Substitutions in a nanobody designed against the toxin HicA

The nanobody covers a surface of HicA, a toxin from an Actinomycetes bacterium, where helices and neighbouring loops present aromatic and aliphatic side chains alongside several acidic ones. All structures and outcomes here are computed, and the verdicts on binding describe predicted interface quality, untested by experiment.

Target sequence: MKKIEKSLRNLRNNPENAQFAELLAVCVYFFGKPHRHGGSHIVFRTGLLEDPRIVIQARGKSAMGYQVRQLLMLIDKMERDSSHD

Starting nanobody: QVQLVETGGGLVQAGGSLRLSCAASGRTGYINVMAWFRQAPGTEREFVALIFKNGDTEYADSVKGRFVISRDNDKNMAYLQMNSLKSEDTAIYYCGAKLAPVGITIEELQKRLYWGQGTQVTVSS

Modelled complex:
Amino acid sequence: MKKIEKSLRNLRNNPENAQFAELLAVCVYFFGKPHRHGGSHIVFRTGLLEDPRIVIQARGKSAMGYQVRQLLMLIDKMERDSSHD
Amino acid sequence: QVQLVETGGGLVQAGGSLRLSCAASGRTGYINVMAWFRQAPGTEREFVALIFKNGDTEYADSVKGRFVISRDNDKNMAYLQMNSLKSEDTAIYYCGAKLAPVGITIEELQKRLYWGQGTQVTVSS
């Protein structure tokens, strides 16, 4: 768990310069194995009605900053929604 | 809301094996961890094993090498294969599930889990 914790911290601290491997690891932690994989695009089914899919792609070793921000916003929403249940 | 149903409990002789199943339904998109806890009469509920959606697992020391947790993410199922059973494994086994924030401790997770009704495992000598 410490590896994922470090990855999430890195994504939150600097989403514009994030490593793709860390974005991928955090996505797999929350959503499991991606259900579609083609070319540079990796697709996760979230199981959420409002946000049913997350798409990420690498640019070399780097993550795309807007995808990191989208993931972080979704994580915050999911944690907020789960706490109120 | 998440509902959990455990199956597979029963009576088994020491040295035997048993496989527990847990089926999750409801808002399962918010589940990234499934866990087994157990409670014997006169004791507190104790951690047995957990598994995250990414496949990472953790086990209580008392069951390491004897129990194997697994899951089927598409079916929202978790399984506990219990081998080399001992009389001290006798307990009600509870399935738990939740969205686990990164870095959460087992103690904090236990406070947040949705719980099933439990299934009795009795190990006779």
């Amino acid at each position: 768990m410490k590896k994922i914790e470090k990855s999430l911290r890195n994504l939150r601290n600097n989403p514009e310069n994030a490593q793709f491997a860390e974005l991928l690891a955090v996505c797999v932690y929350f959503f499991g194995k991606p259900h579609r994989h083609g070319g540079s695009h990796i697709v996760f089914r979230t199981g959420l009605l409002e946000d049913p899919r997350i798409v990420i792609q690498a640019r070399g070793k780097s993550a795309m900053g807007y995808q990191v921000r989208q993931l972080l916003m979704l994580i915050d929403k999911m944690e907020r929604d789960s706490s109120h249940d | 809301q998440v509902q959990l149903v455990e199956t597979g409990g029963g009576l088994v002789q020491a040295g035997g094996s048993l496989r527990l199943s847990c089926a999750a339904s409801g808002r399962t998109g918010y589940i990234n961890v499934m866990a087994w806890f157990r409670q014997a009469p006169g004791t507190e509920r104790e951690f047995v094993a957990l598994i995250f959606k990414n496949g990472d697992t953790e086990y209580a020391d008392s069951v390491k090498g004897r129990f194997v947790i697994s899951r089927d993410n598409d079916k929202n199922m978790a399984y506990l294969q219990m081998n080399s059973l001992k009389s001290e494994d006798t307990a009600i086994y509870y399935c738990g599930a939740k969205l686990a924030p990164v870095g959460i401790t087992i103690e904090e997770l236990q406070k947040r889990l949705y719980w099933g009704q439990g299934t009795q495992v009795t190990v006779s000598s």

Numbering runs sequentially along each chain, without an antibody scheme. Each mutant is built on and compared with the incumbent, the best design so far. Substituted residues always belong to the nanobody.

The first mutant has aspartate in place of Gly29, glutamate in place of Asp56 and phenylalanine in place of Leu99. In CDR1, Gly29 grazes the target's Thr46, Gly47, Leu48 and Met78; Asp56 in CDR2 has no lasting contact; and Leu99 in CDR3 rests against target Phe30, Met78, Glu79 and Ser82. This mutant underperforms in silico. Phe99 keeps the same partners, Asp29 meets target Gly47, and Glu56 brushes target Met1. Added negative charge may suit this partly acidic surface poorly, but no substitution is isolated.

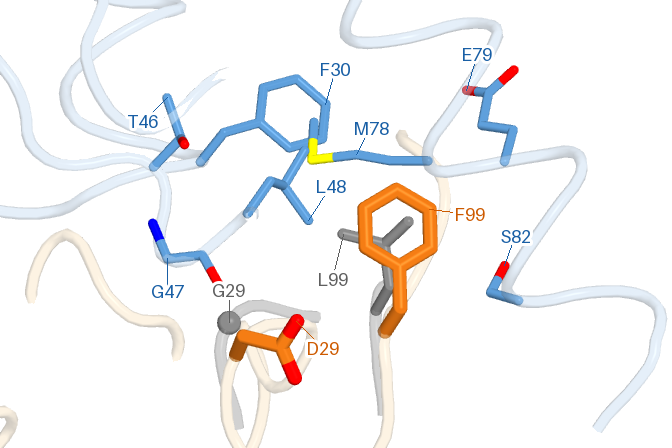
Phenylalanine in place of Leu99 and aspartate in place of Gly29 near target Phe30, Gly47 and Met78, with old side chains gray, new ones orange and target residues blue. Each close-up shows one of several predicted models, with close polar atoms joined by dashes; the text goes by what most predictions agree on, which may be fewer bonds.

Next comes tyrosine in place of Asn32, a CDR1 residue lightly touching target Tyr29 and Phe30. The mutant underperforms by a wide margin and cannot be placed reliably on the target. There is probably too little room here for a ring.

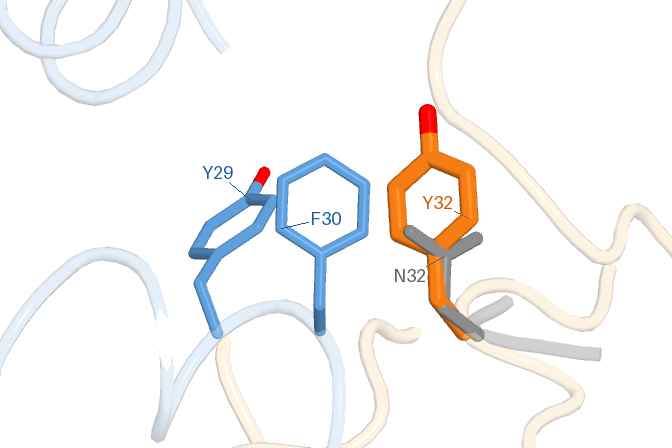
Tyrosine in place of Asn32, beside target Tyr29 and Phe30.

Another mutant combines asparagine in place of Arg27, histidine in place of Tyr30 and leucine in place of Ala100. Arg27 forms a salt bridge with target Asp85. The nanobody's Tyr30 lies against target Leu48, Met78 and Asp81, hydrogen bonding to the last, while the Ala100 backbone hydrogen bonds to target Tyr29. The combination falls far behind in silico, with no dependable binding mode. Lost charge pairing, a smaller ring or crowding at position 100 could each contribute.

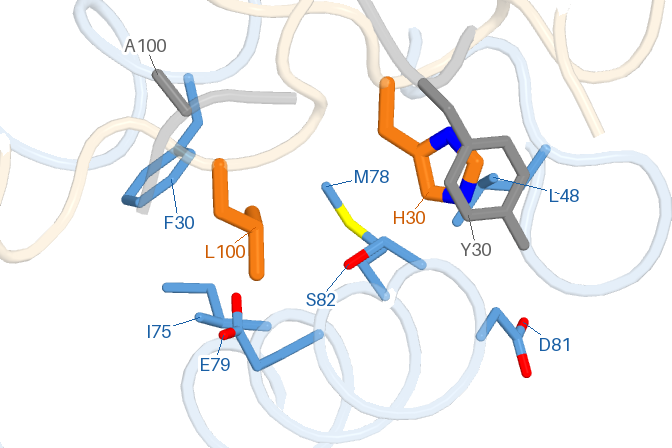
Histidine in place of Tyr30 and leucine in place of Ala100, with target Phe30, Leu48, Met78 and Asp81.

Threonine in place of Asn54 alters a CDR2 residue that sits against target Val28 and Tyr29. The mutant underperforms the incumbent. Thr54 retains both partners, so the contacts do not explain the decline.

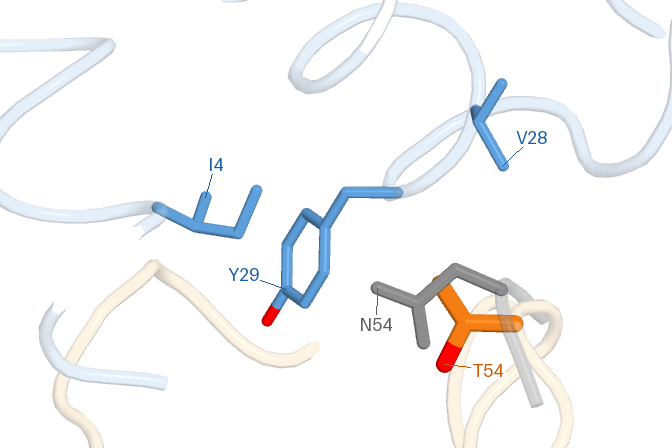
Threonine in place of Asn54, near target Val28 and Tyr29.

Phenylalanine in place of Arg27 comes with aspartate in place of Lys98 and tyrosine in place of Gly103. Arg27 pairs with target Asp85, Lys98 hydrogen bonds to the backbone of target Ser82, and Gly103 skims target Glu5. In silico the mutant underperforms heavily, and its placement is uncertain. Removing positive charges and adding a negative one near the target's acidic tail may be costly, as may a ring replacing glycine.

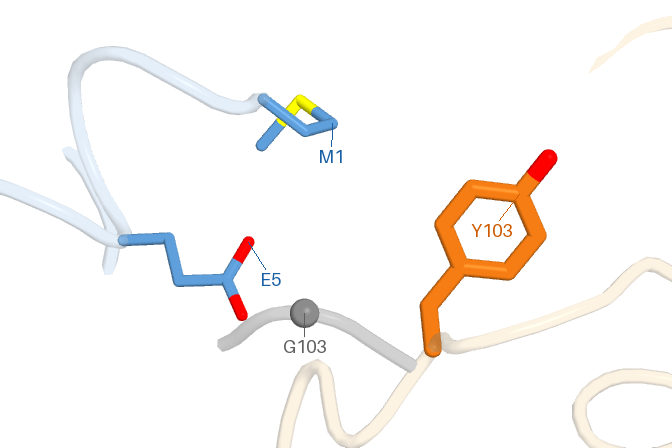
Tyrosine in place of Gly103, overlaid on the incumbent's pose, with target Met1 and Glu5.

The following mutant carries threonine in place of Gly29, leucine in place of Asn32 and serine in place of Pro101. The originals make only glancing contacts: Gly29 around target Gly47, Asn32 with target Tyr29 and Phe30, and Pro101 with target Tyr29 and Glu79. It underperforms severely, yielding no trustworthy complex. Together with the Tyr32 result, this hints that position 32 is sensitive, although the other substitutions may share responsibility.

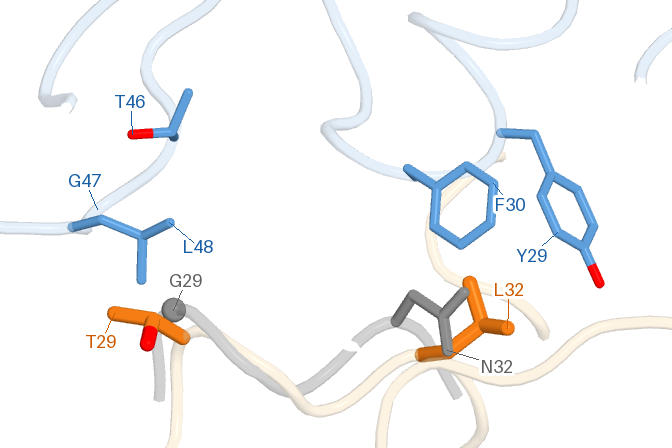
Threonine in place of Gly29 and leucine in place of Asn32, near target Tyr29, Phe30 and Gly47.

Lysine in place of Tyr30, serine in place of Leu99 and lysine in place of Gly103 change two residues that flank target Met78 and one that skims target Glu5. A large drop in predicted performance follows, without a settled binding mode. Polar side chains probably cannot replace the hydrophobic cover that tyrosine and leucine give target Leu48, Met78 and Phe30.

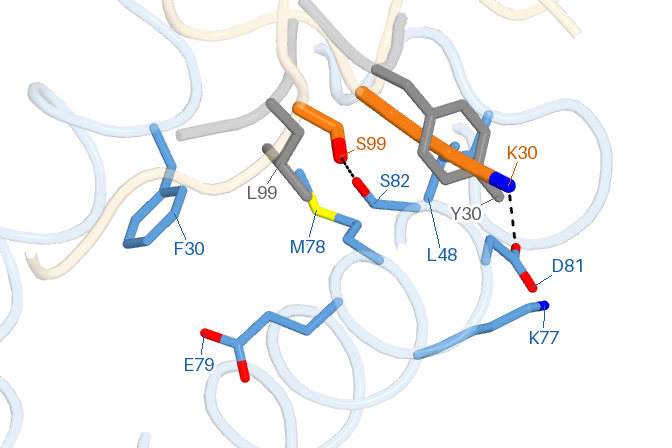
Lysine in place of Tyr30 and serine in place of Leu99, with target Phe30, Leu48, Met78 and Asp81.

A further mutant has alanine in place of Gly29, arginine in place of Lys53 and arginine in place of Leu99. Gly29 lies near target Gly47, Lys53 leans on target Phe31 and Gly32, and Leu99 covers target Phe30 and Met78. The mutant underperforms badly and docks unreliably. A charge in leucine's largely nonpolar site is a plausible cause, though not tested alone.

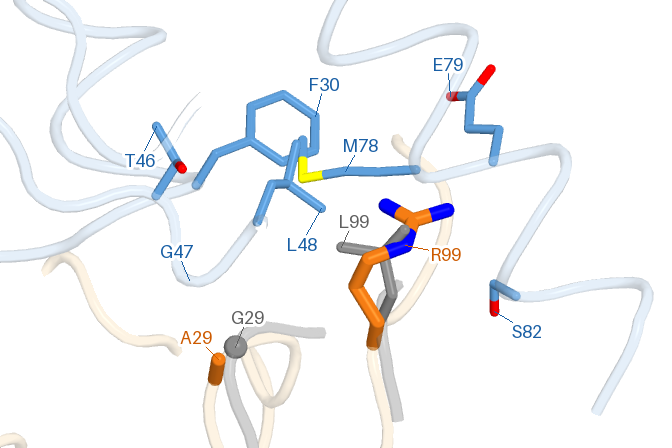
Arginine in place of Leu99 and alanine in place of Gly29, near target Phe30, Gly47 and Met78.

Tyrosine in place of Phe52 adds a hydroxyl to a CDR2 ring that contacts target Met1 and Tyr29. This mutant greatly underperforms in silico. No credible complex emerges, so no contacts explain such a large response to a small change.

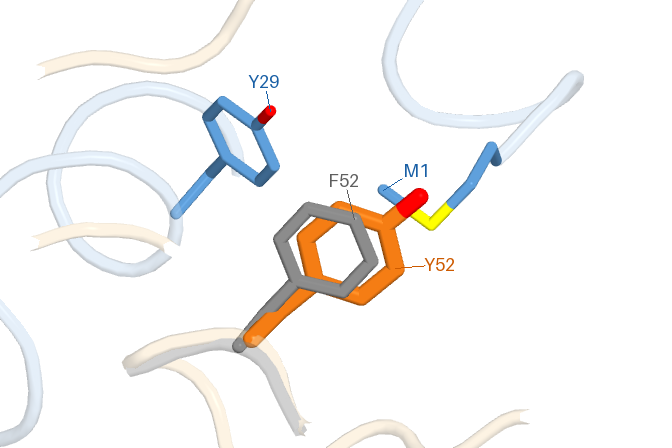
Tyrosine in place of Phe52, overlaid on the incumbent's pose, with target Met1 and Tyr29.

Tyrosine in place of Phe52 is then joined by arginine in place of Glu58, which brushes target Met1, and phenylalanine in place of Leu99, which covers target Phe30 and Met78. The mutant roughly matches the incumbent and is not retained. Tyr52 touches only target Tyr29, Arg58 has no persistent partner, and Phe99 preserves leucine's contacts. Both rings therefore seem tolerable in this combination.

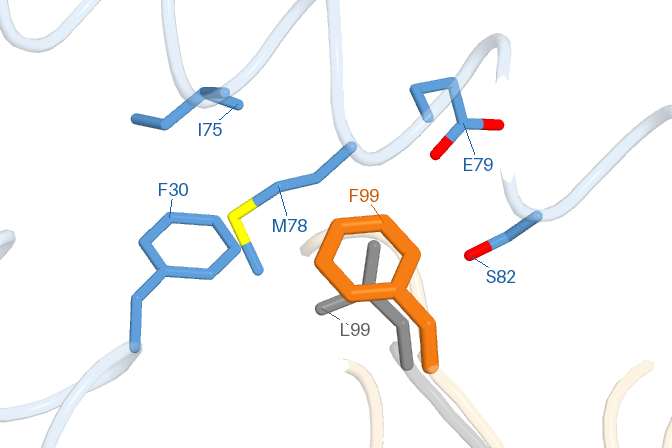
Phenylalanine in place of Leu99, among target Phe30, Met78, Glu79 and Ser82.

Proline in place of Val102 changes the CDR3 residue nestled among target Ile4, Glu5, Leu8, Tyr29 and Phe30. The mutant outperforms in silico and becomes the incumbent. Pro102 keeps all those neighbours, and the nanobody's Tyr114 now also packs against target Asp85. Proline may fill this mostly hydrophobic pocket while stiffening the loop in a suitable shape.

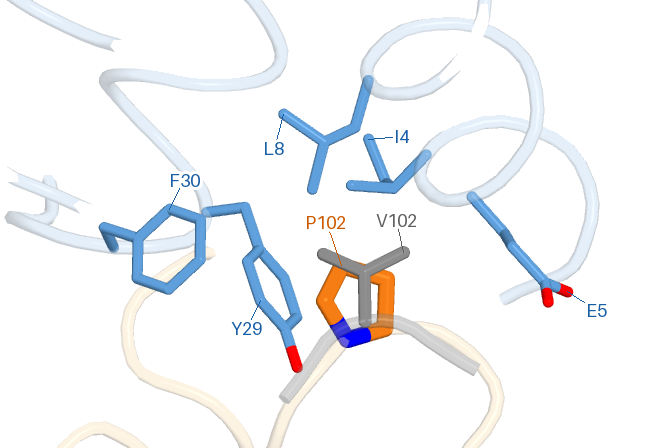
Proline in place of Val102, among target Ile4, Leu8, Tyr29 and Phe30.

On this background come glycine in place of Lys98, valine in place of Pro102 and tyrosine in place of Leu113. Lys98 hydrogen bonds to target Ser82, Pro102 occupies the pocket, and Leu113 has no regular contact. The result underperforms substantially. Val102 keeps the pocket contacts, but neither Gly98 nor Tyr113 engages the target, and the nanobody's Tyr114 loses its packing against target Asp85. Gaining glycine while losing proline may leave CDR3 too flexible.

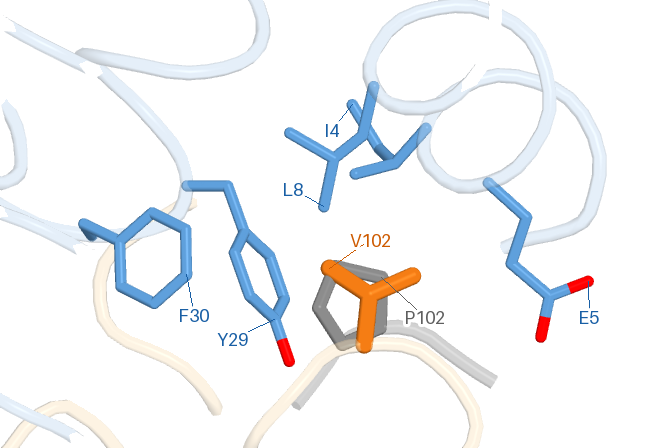
Valine in place of Pro102, with target Ile4, Leu8, Tyr29 and Phe30.

Tyrosine in place of Phe52, against target Met1 and Tyr29, is now tried alone on the Pro102 design. Predicted performance is essentially unchanged, and the incumbent stays. Tyr52 keeps both partners, while Pro102 loses touch with target Phe30. The hydroxyl's effect apparently depends on the background, for reasons the contacts do not reveal.

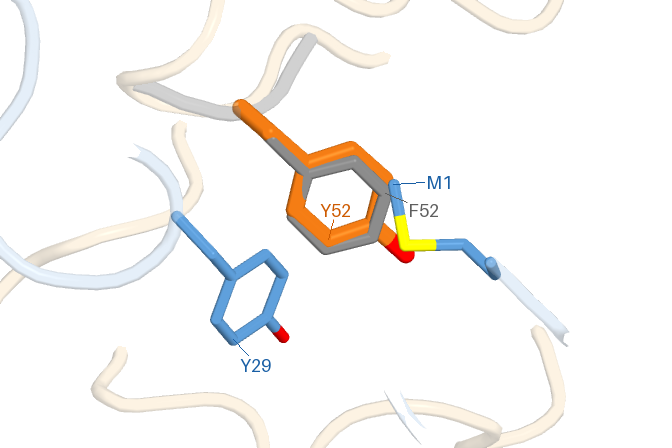
Tyrosine in place of Phe52, beside target Met1 and Tyr29.

Alanine in place of Gly29 and leucine in place of Pro101 next accompany tyrosine in place of Phe52. Gly29 grazes the target loop around Gly47, Pro101 grazes target Tyr29 and Glu79, and Phe52 contacts target Met1 and Tyr29. This mutant outperforms the incumbent, and all its substitutions are carried forward. Ala29 settles against target Gly47 and Leu48, while Leu101 meets target Phe30 and Glu79 and makes a backbone hydrogen bond to target Tyr29. Since Tyr52 keeps the same partners and was neutral alone on this background, fuller packing at position 29, 101 or both probably explains the gain.

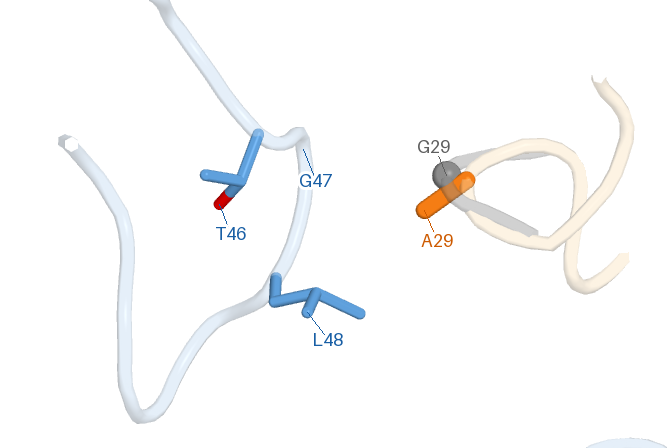
Alanine in place of Gly29, by target Thr46, Gly47 and Leu48.

The next mutant has serine in place of Tyr52, glutamate in place of Gly55 and valine in place of Lys98. Tyr52 contacts target Met1 and Tyr29, Gly55 has no stable partner, and Lys98 hydrogen bonds to target Ser82. It outperforms in silico and takes over as incumbent. Ser52 touches only target Tyr29, neither Glu55 nor Val98 makes lasting contact, and Leu101 loses its backbone hydrogen bond. These contacts do not account for the improvement, but the ring at 52 and lysine at 98 appear dispensable here.

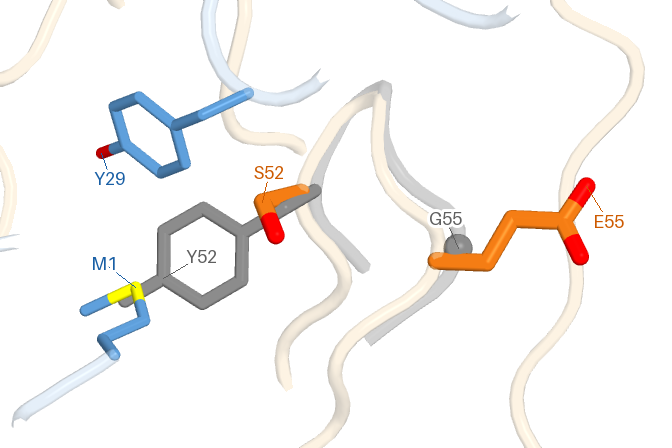
Serine in place of Tyr52 and glutamate in place of Gly55, with target Met1 and Tyr29.

Leucine in place of Ala29, serine in place of Lys53 and isoleucine in place of Leu101 alter residues touching, respectively, target Gly47 and Leu48, target Phe31, and target Phe30 and Glu79. The mutant underperforms by a large margin. Leu29 retains only target Gly47, Ser53 just skims the target around Tyr29, and Ile101 keeps leucine's partners. Leucine may be too large at 29, and serine too short to reach target Phe31.

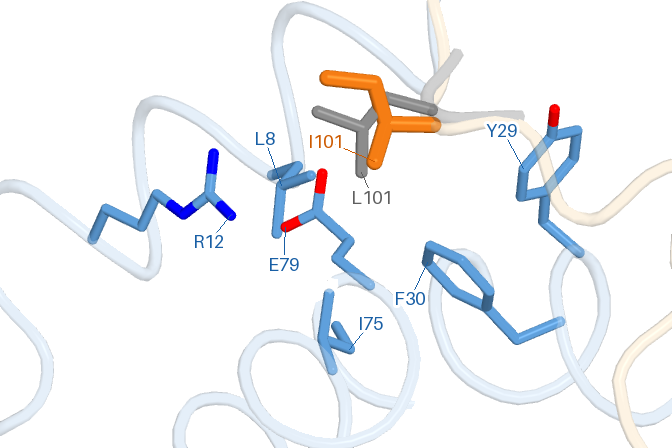
Isoleucine in place of Leu101, near target Tyr29, Phe30 and Glu79.

Glycine in place of Ala29, aspartate in place of Asn54 and valine in place of Pro102 affect contacts with target Gly47 and Leu48, with target Val28 and Tyr29, and with the pocket by target Leu8. In silico this mutant underperforms sharply, leaving its position on the target unresolved. Undoing earlier substitutions and putting a charge beside nonpolar residues may both contribute.

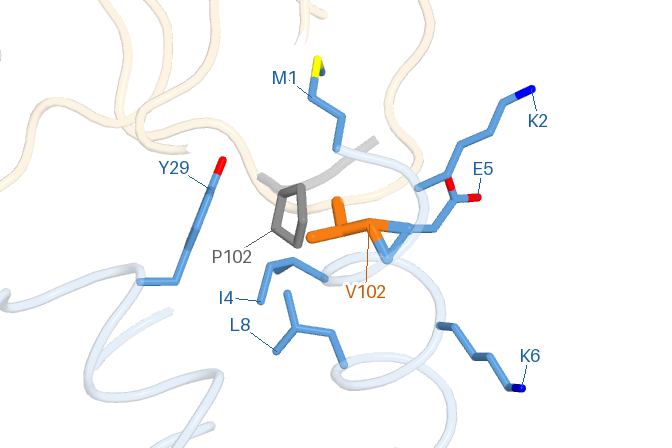
Valine in place of Pro102, with target Ile4, Glu5, Leu8 and Tyr29.

The best design is thus the incumbent carrying Ala29, Ser52, Glu55, Val98, Leu101 and Pro102. It far outperforms the starting nanobody in silico, and its interface is predicted with confidence.

Final nanobody: QVQLVETGGGLVQAGGSLRLSCAASGRTAYINVMAWFRQAPGTEREFVALISKNEDTEYADSVKGRFVISRDNDKNMAYLQMNSLKSEDTAIYYCGAVLALPGITIEELQKRLYWGQGTQVTVSS

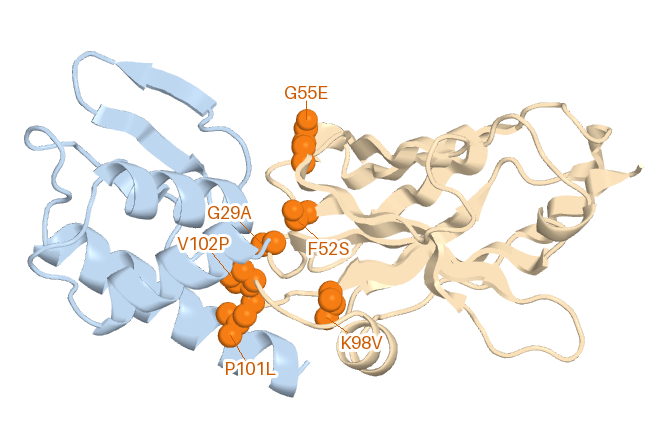
The final complex, with the target pale blue, the nanobody pale orange and side chains that differ from the start as orange spheres.

The predictions favor a binder that surrounds target Tyr29 and Phe30 with a largely nonpolar CDR3. That means a hydrophobic residue such as leucine at 99, a backbone hydrogen bond from Ala100, leucine at 101, and proline at 102, the only substitution shown to help alone. In CDR1 they favor a small alanine at 29 against target Gly47 and Leu48, tyrosine at 30 covering target Met78 and hydrogen bonding to target Asp81, and asparagine at 32. In CDR2, Lys53 reaches target Phe31 and Asn54 lies against target Val28 and Tyr29, while serine suffices at 52. The starting contacts with target Asp85 and the Lys98 hydrogen bond are absent from the final interface and seem optional. The predictions argue against tyrosine at 32 and threonine at 54 and, on the weaker evidence of combined substitutions, against polar or charged residues at 99, loss of the tyrosine at 30, and bulky side chains at 29, 100 or 103.